Designing a minibinder against a putative CND01770-like protein

The starting design is a 67-residue minibinder that sets a helix, several strands and a loop against its target, a putative CND01770-like protein from Xylariales.

Target sequence: MLSTPHKPTEIISGRITDYAVPTCRDGAGNIRCTALFPVKNATCYTIRWRTEGVLTHTTAEVRSAVQGRLLYYRDTNGDWTPDAHRLVYLDFMPKVPGTGNSTVAYRVTTCE

Starting binder sequence: MSSRVQRRREVAGYVIELRDNELVIAPLDPSDPGTVRNRLPFPDNASQATKEEAADAAIRELEEAQQ

This is the structural model for those sequences.
């Protein structure tokens, strides 16, 4: 039957298994995650994640890898259309820092 | 060797080095304001193509900022 919508293209996916510490490197210099990926100006990206385990809901942040500046932030899955070609990284911020063994499973695709 | 430099570019006052397992983005002049992350590890499962795309994206971002 006719139902061939544009299929989202996966950009990156993965799992962060040592979740007890927030995410990608911060001003303290700790390397936190490896969710580094390119984005294109005016292309829509869907960011999905979930916390697996017992402990926390997380906020997702997208930051410039070059500048460190926060570009995008959500409490739940959502779409983002960047304003420039950039290299970015995902940073997941738990509501209750350092309280357990959880995994963040994430996936970034183009929008449906 | 995990720290071998595969590619190096100087652009817009930054150096971009693609290494085996990480991307280095650093200012050419360490005293520049706005210094950000210097070493960005790749996911364990990143393909070489993915690593090169990341380096290309950083370079392109900096080239566009020069406009």
């Amino acid at each position: 039957m006719l139902s061939t919508p544009h299929k989202p293209t996966e950009i990156i996916s993965g799992r962060i298994t040592d979740y007890a510490v927030p995410t990608c490197r911060d001003g303290a210099g700790n390397i936190r995650c490896t969710a580094l990926f390119p984005v294109k100006n005016a292309t829509c990206y869907t960011i999905r994640w979930r916390t697996e385990g017992v402990l926390t809901h997380t906020t997702a942040e997208v930051r410039s890898a070059v500048q460190g500046r926060l570009l995008y932030y959500r409490d739940t899955n959502g779409d983002w259309t960047p304003d420039a070609h950039r290299l970015v990284y995902l940073d997941f911020m738990p509501k209750v820092p350092g309280t357990g063994n959880s995994t963040v499973a994430y996936r970034v695709t183009t929008c449906e | 060797m995990s720290s071998r430099v595969q590619r190096r570019r100087e652009v817009a006052g930054y150096v971009i080095e693609l290494r085996d397992n990480e991307l280095v983005i650093a200012p050419l002049d360490p005293s520049d304001p706005g210094t950000v992350r210097n070493r960005l590890p790749f996911p364990d499962n990143a393909s070489q193509a993915t690593k090169e795309e990341a380096a290309d994206a950083a370079i392109r971002e900096l080239e566009e900022a020069q406009q």

All structures and effects on binding described here are computed, not measured. Binder residues Y14, I25 and L62 gather around target V66. Along the binder helix, A54, A57 and A58 lie against target L87, with A57 also meeting target P38, while R60 rests on target H85. Binder E61 contacts target V66, forms a salt bridge with R86 and hydrogen-bonds to the backbone of L87. The binder stretch from L40 to P43 covers target I12, T34, L36 and A65. Each candidate is made from, and compared with, the baseline, meaning the best design so far.

1. In the R37Q variant, predicted recognition of the target is about equal to that of the baseline. The arginine, in a binder loop, only grazes target N30, whereas glutamine settles against target I31. Trading a positive charge for this contact appears to matter little, and the edit is not kept.

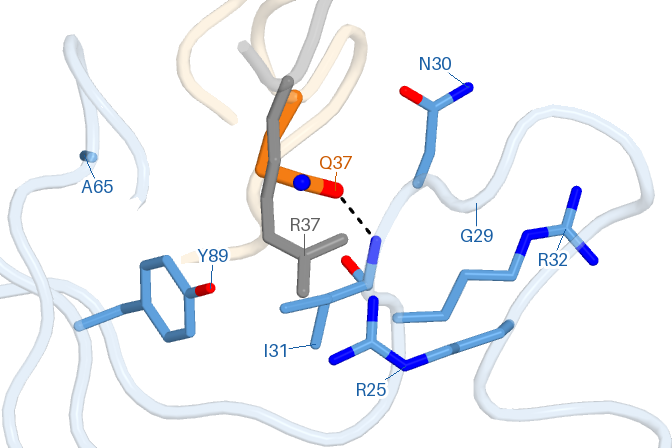
R37Q, with the old side chain in gray, the new one in orange and target residues, including N30 and I31, in blue. In every panel, a dashed line is a polar contact in that particular model; a bond that most other predictions lack is treated as absent in the text.

2. What E61A does to predicted binding is reduce it sharply. Alanine at this helix position has no carboxylate to pair with target R86 or accept a hydrogen bond from the L87 backbone. The variant cannot be placed reliably on the target, which suggests that the glutamate helps anchor the helix.

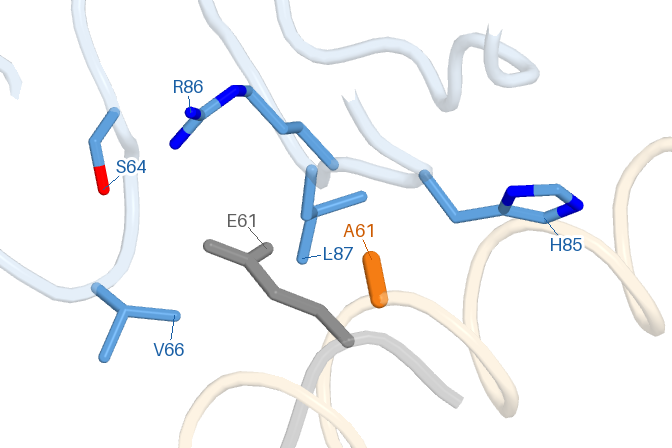
E61A beside target V66, R86 and L87.

3. The E61I variant gives a large loss of predicted affinity. Isoleucine offers more nonpolar surface than alanine and could in principle suit target V66, yet no dependable binding mode emerges. Hydrophobic bulk apparently cannot replace the polar bonds to target R86 and L87.

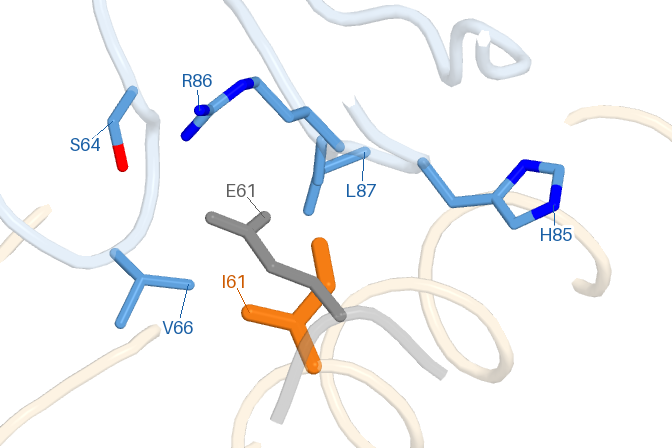
E61I with target S64, V66, R86 and L87.

4. With I25W, the modelled association with the target seems to deteriorate. The isoleucine, on the binder's third strand, sits against target V66. The tryptophan variant's position is uncertain, so its contacts are unknown, but the indole may be too large for the cluster around that valine.

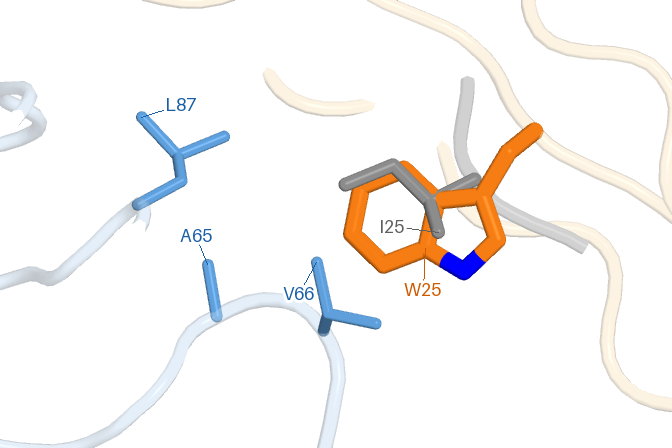
I25W near target A65, V66 and L87.

5. Computed binding strength for E64L seems level with the baseline. The glutamate, near the end of the binder helix, only brushes target H85, and leucine finds no lasting partner. There is probably little to lose here, and the starting design remains the baseline.

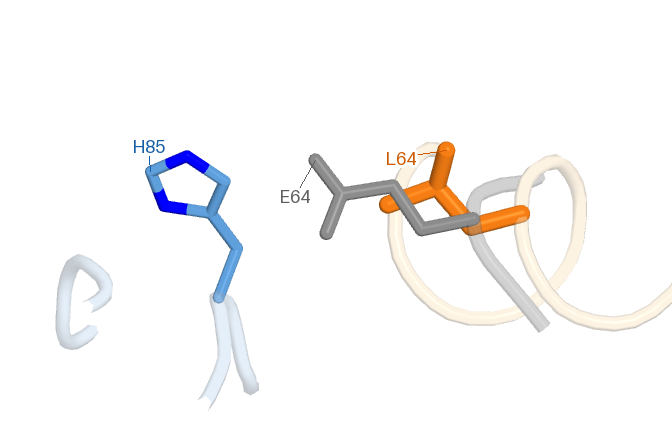
E64L and target H85.

6. In a word, the prediction for E61L is worse, and by a wide margin. Leucine is close to glutamate in size and is comfortable in helices, but it cannot form the salt bridge to target R86 or the hydrogen bond to L87. The complex becomes poorly defined, pointing to lost polar chemistry as the likely cause.

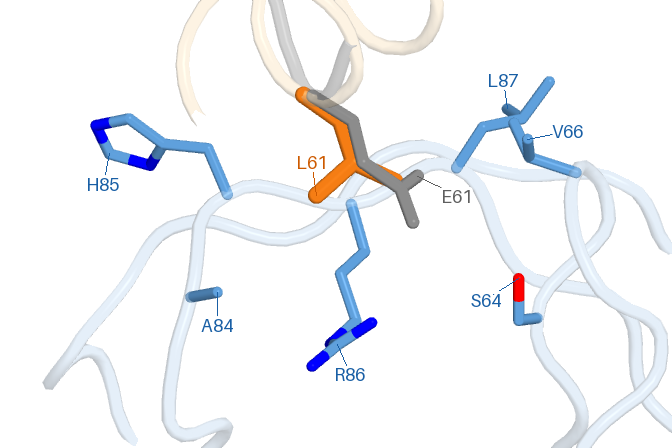
E61L laid onto the baseline's pose, with target V66, R86 and L87.

7. In the E61S variant, predicted recognition is far poorer than in the baseline. Serine can form hydrogen bonds, but it is uncharged and probably too short to reach target R86 and L87 as glutamate does. No trustworthy placement results, so polarity alone appears insufficient.

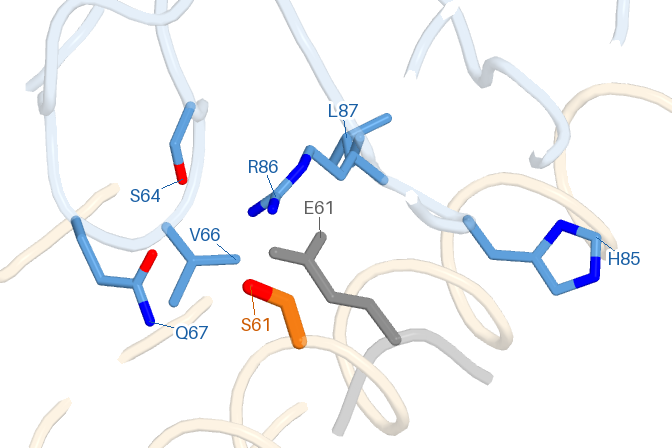
E61S among target S64, V66, R86 and L87.

8. What E64H does to predicted binding is essentially nothing. Histidine skims target H85 just as glutamate does. The negative charge at this peripheral site seems dispensable in the starting design, but the imidazole brings no advantage and is not adopted.

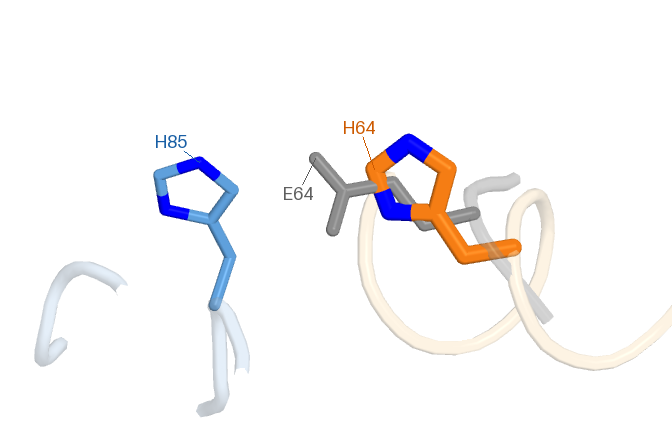
E64H next to target H85.

9. The E61F variant gives a loss of predicted affinity. An aromatic ring cannot reproduce the glutamate's bonds to target R86 and L87, and the binder's location is again unresolved. The loss is less severe than with the preceding edits at this position, a difference the contacts do not explain.

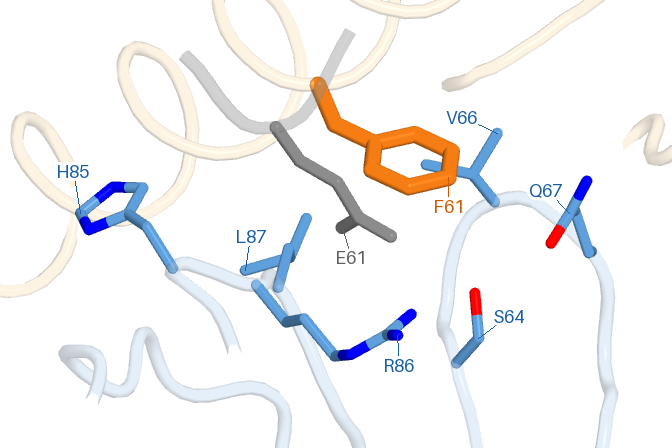
E61F with target V66, H85, R86 and L87.

10. With P41E, the modelled association seems to hold. Proline, on the binder's fourth strand, lies against target T34, while glutamate makes only glancing contact with R32, C33 and T34. Elsewhere, binder N38 gains a hydrogen bond to the backbone of target A65. These changes may offset each other, and proline stays.

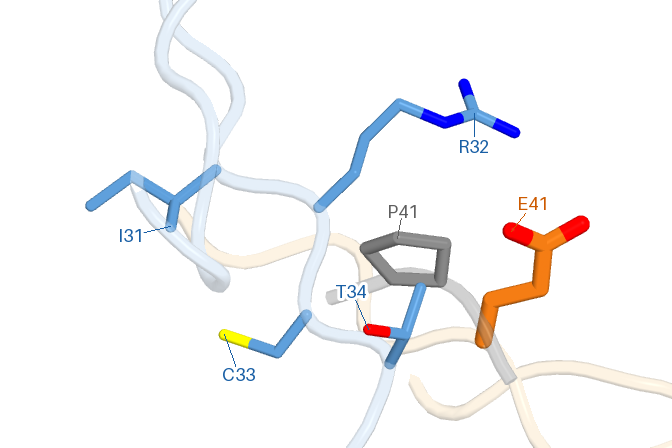
P41E alongside target R32, C33 and T34.

11. Computed binding strength for N45D seems higher than for the baseline. The asparagine, in a binder loop, has a faint contact with target S13, and aspartate has no persistent contact at all. Binder N38 gains a hydrogen bond to the target A65 backbone, but that bond also appears with P41E without a net benefit, so the contacts do not fully explain the gain. N45D is carried forward into the baseline.

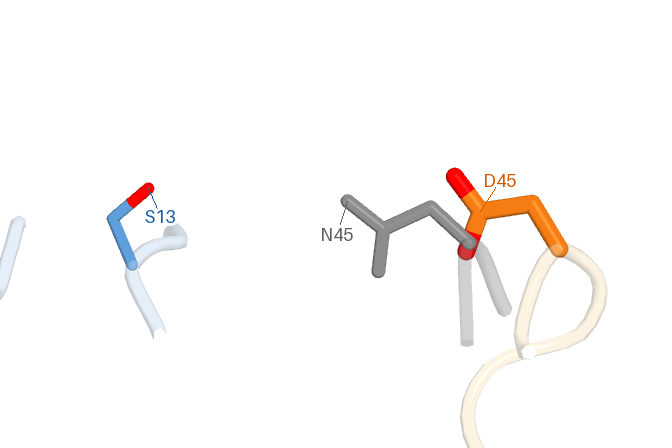
N45D and target S13.

12. Summed up in a word, the prediction for A57V is worse. Alanine on the binder helix fits against target P38 and L87, and valine keeps both contacts while adding R86. The extra contact does not pay off, perhaps because a beta-branched side chain crowds this close approach or suits the helix less well. Alanine is retained.

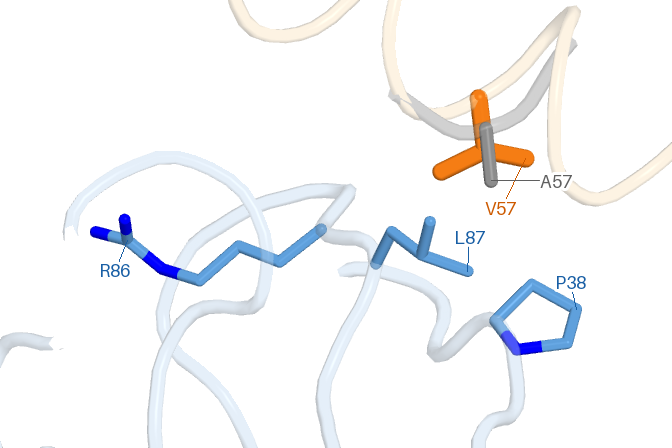
A57V facing target P38, R86 and L87.

13. In the L62W variant, predicted recognition is much poorer than in the baseline. Leucine reaches from the binder helix to target V66, whereas the tryptophan variant has no well-defined arrangement on the target. As with I25W, a bulky ring plausibly disrupts the fit around V66 or the binder's own packing.

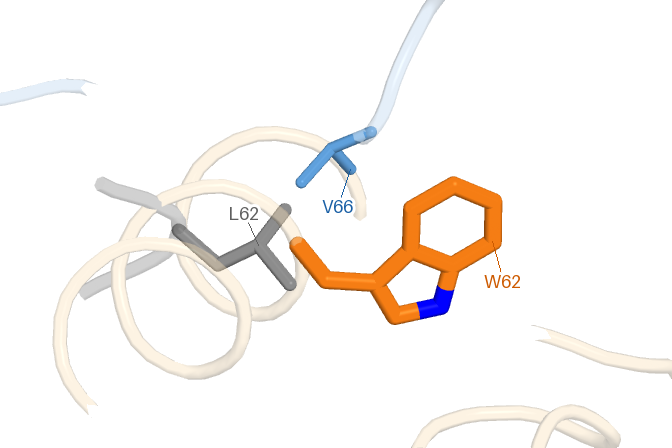
L62W beside target V66.

14. What E61I does to predicted binding, now on the baseline carrying N45D, is reduce it greatly. Here the glutamate hydrogen-bonds to target S64 in addition to engaging V66, R86 and L87. Isoleucine can supply none of the polar bonds and leaves the docking uncertain, so N45D does not appear to ease the dependence on E61.

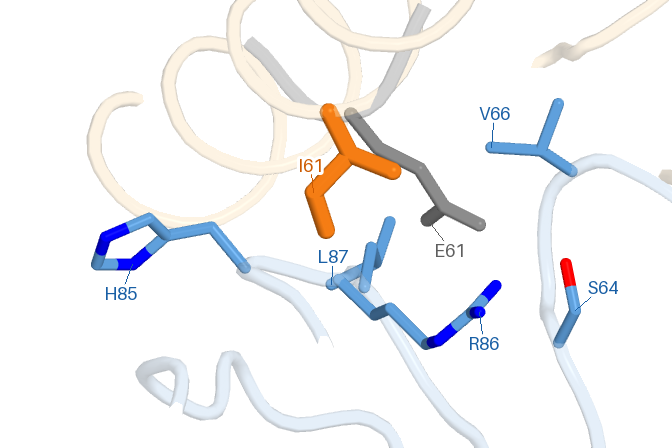
E61I laid onto the baseline's pose, with target S64, V66, R86 and L87.

15. The E64Y variant gives a loss of predicted affinity. In this baseline the glutamate rests against target H85. Tyrosine holds no stable contact, and the hydrogen bond from binder R60 to H85 disappears too. These losses may explain the contrast with the neutral E64L and E64H, which come from the starting design, where the glutamate's contact is marginal. The baseline is unchanged.

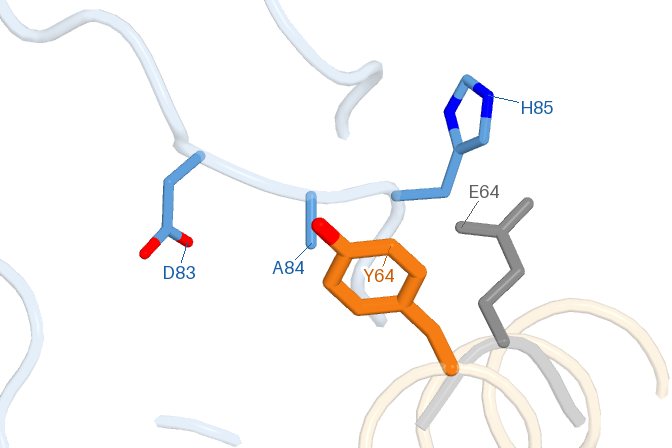
E64Y near target D83, A84 and H85.

16. With A54N, the modelled association seems to improve. Alanine on the binder helix meets only target L87, while the longer asparagine spans L36 and L87. Binder N38 also gains a hydrogen bond to target R25. Broader coverage of the two leucines, the new bond or both may be responsible, and A54N joins N45D in the baseline.

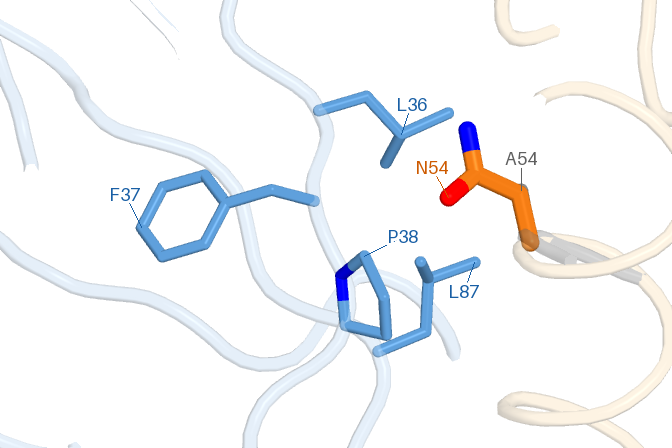
A54N with target L36, F37, P38 and L87.

17. Computed binding strength for P43Q seems higher than for the baseline. At this stage the proline, in a binder loop, scarcely reaches target T34. Glutamine lies against target I12 and T34 and hydrogen-bonds to Y106 and the backbone of S13, while binder F42 regains contact with target L36. A flexible side chain ending in an amide probably suits this patch by reaching polar groups that proline cannot. The edit is kept.

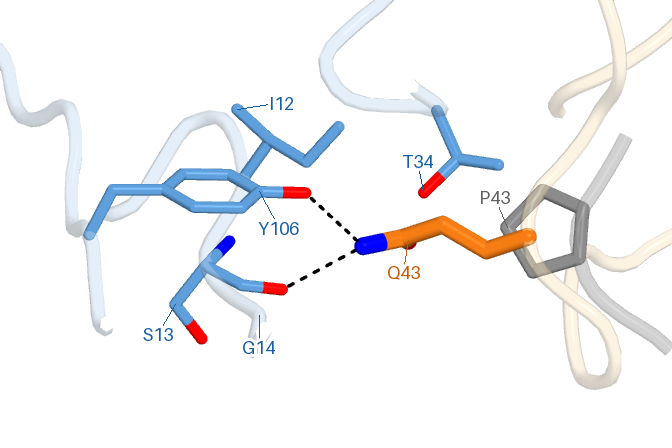
P43Q among target I12, S13, T34 and Y106.

The best design overall is P43Q/N45D/A54N. It is predicted to bind far better than the starting design, and its interface is modelled with confidence.

Final binder sequence: MSSRVQRRREVAGYVIELRDNELVIAPLDPSDPGTVRNRLPFQDDASQATKEENADAAIRELEEAQQ

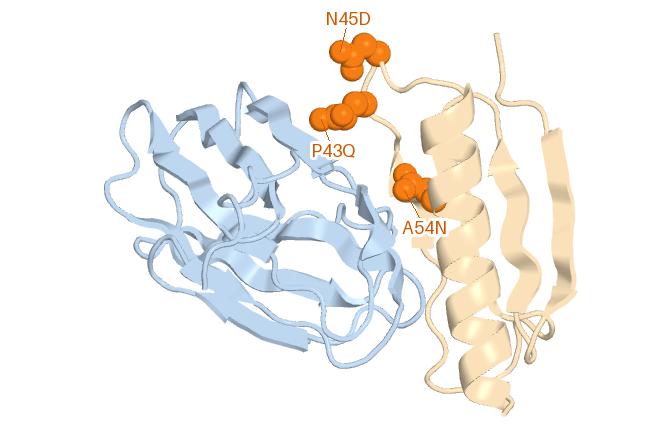
The final complex, with the target in pale blue, the binder in pale orange and the side chains that differ from the start as orange spheres.

Against this target, the predictions most clearly favor glutamate at binder position 61, where it pairs with target R86 and bonds to the L87 backbone. The small, polar, aliphatic and aromatic replacements tried there all fare worse. Around target V66, they favor keeping the medium-sized aliphatic binder residues I25 and L62, alongside the untested Y14. On the helix face over target L36, P38 and L87, the preferred size depends on position: alanine at 57, but the longer asparagine at 54.

Beyond the helix, the predictions favor glutamine at binder position 43, for its hydrogen bonds to target S13 and Y106, and aspartate at 45, for reasons that remain unclear. Binder N38, bonded to target R25 and A65, and binder L40, against target I31, L36, A65 and Y89, also carry the modelled interface, although no edit tests them. The substitutions tried at binder positions 37 and 41 make little difference. The changes to avoid are replacing E61, placing tryptophan at 25 or 62, valine at 57, and tyrosine at 64, which disturbs the modelled contacts with target H85.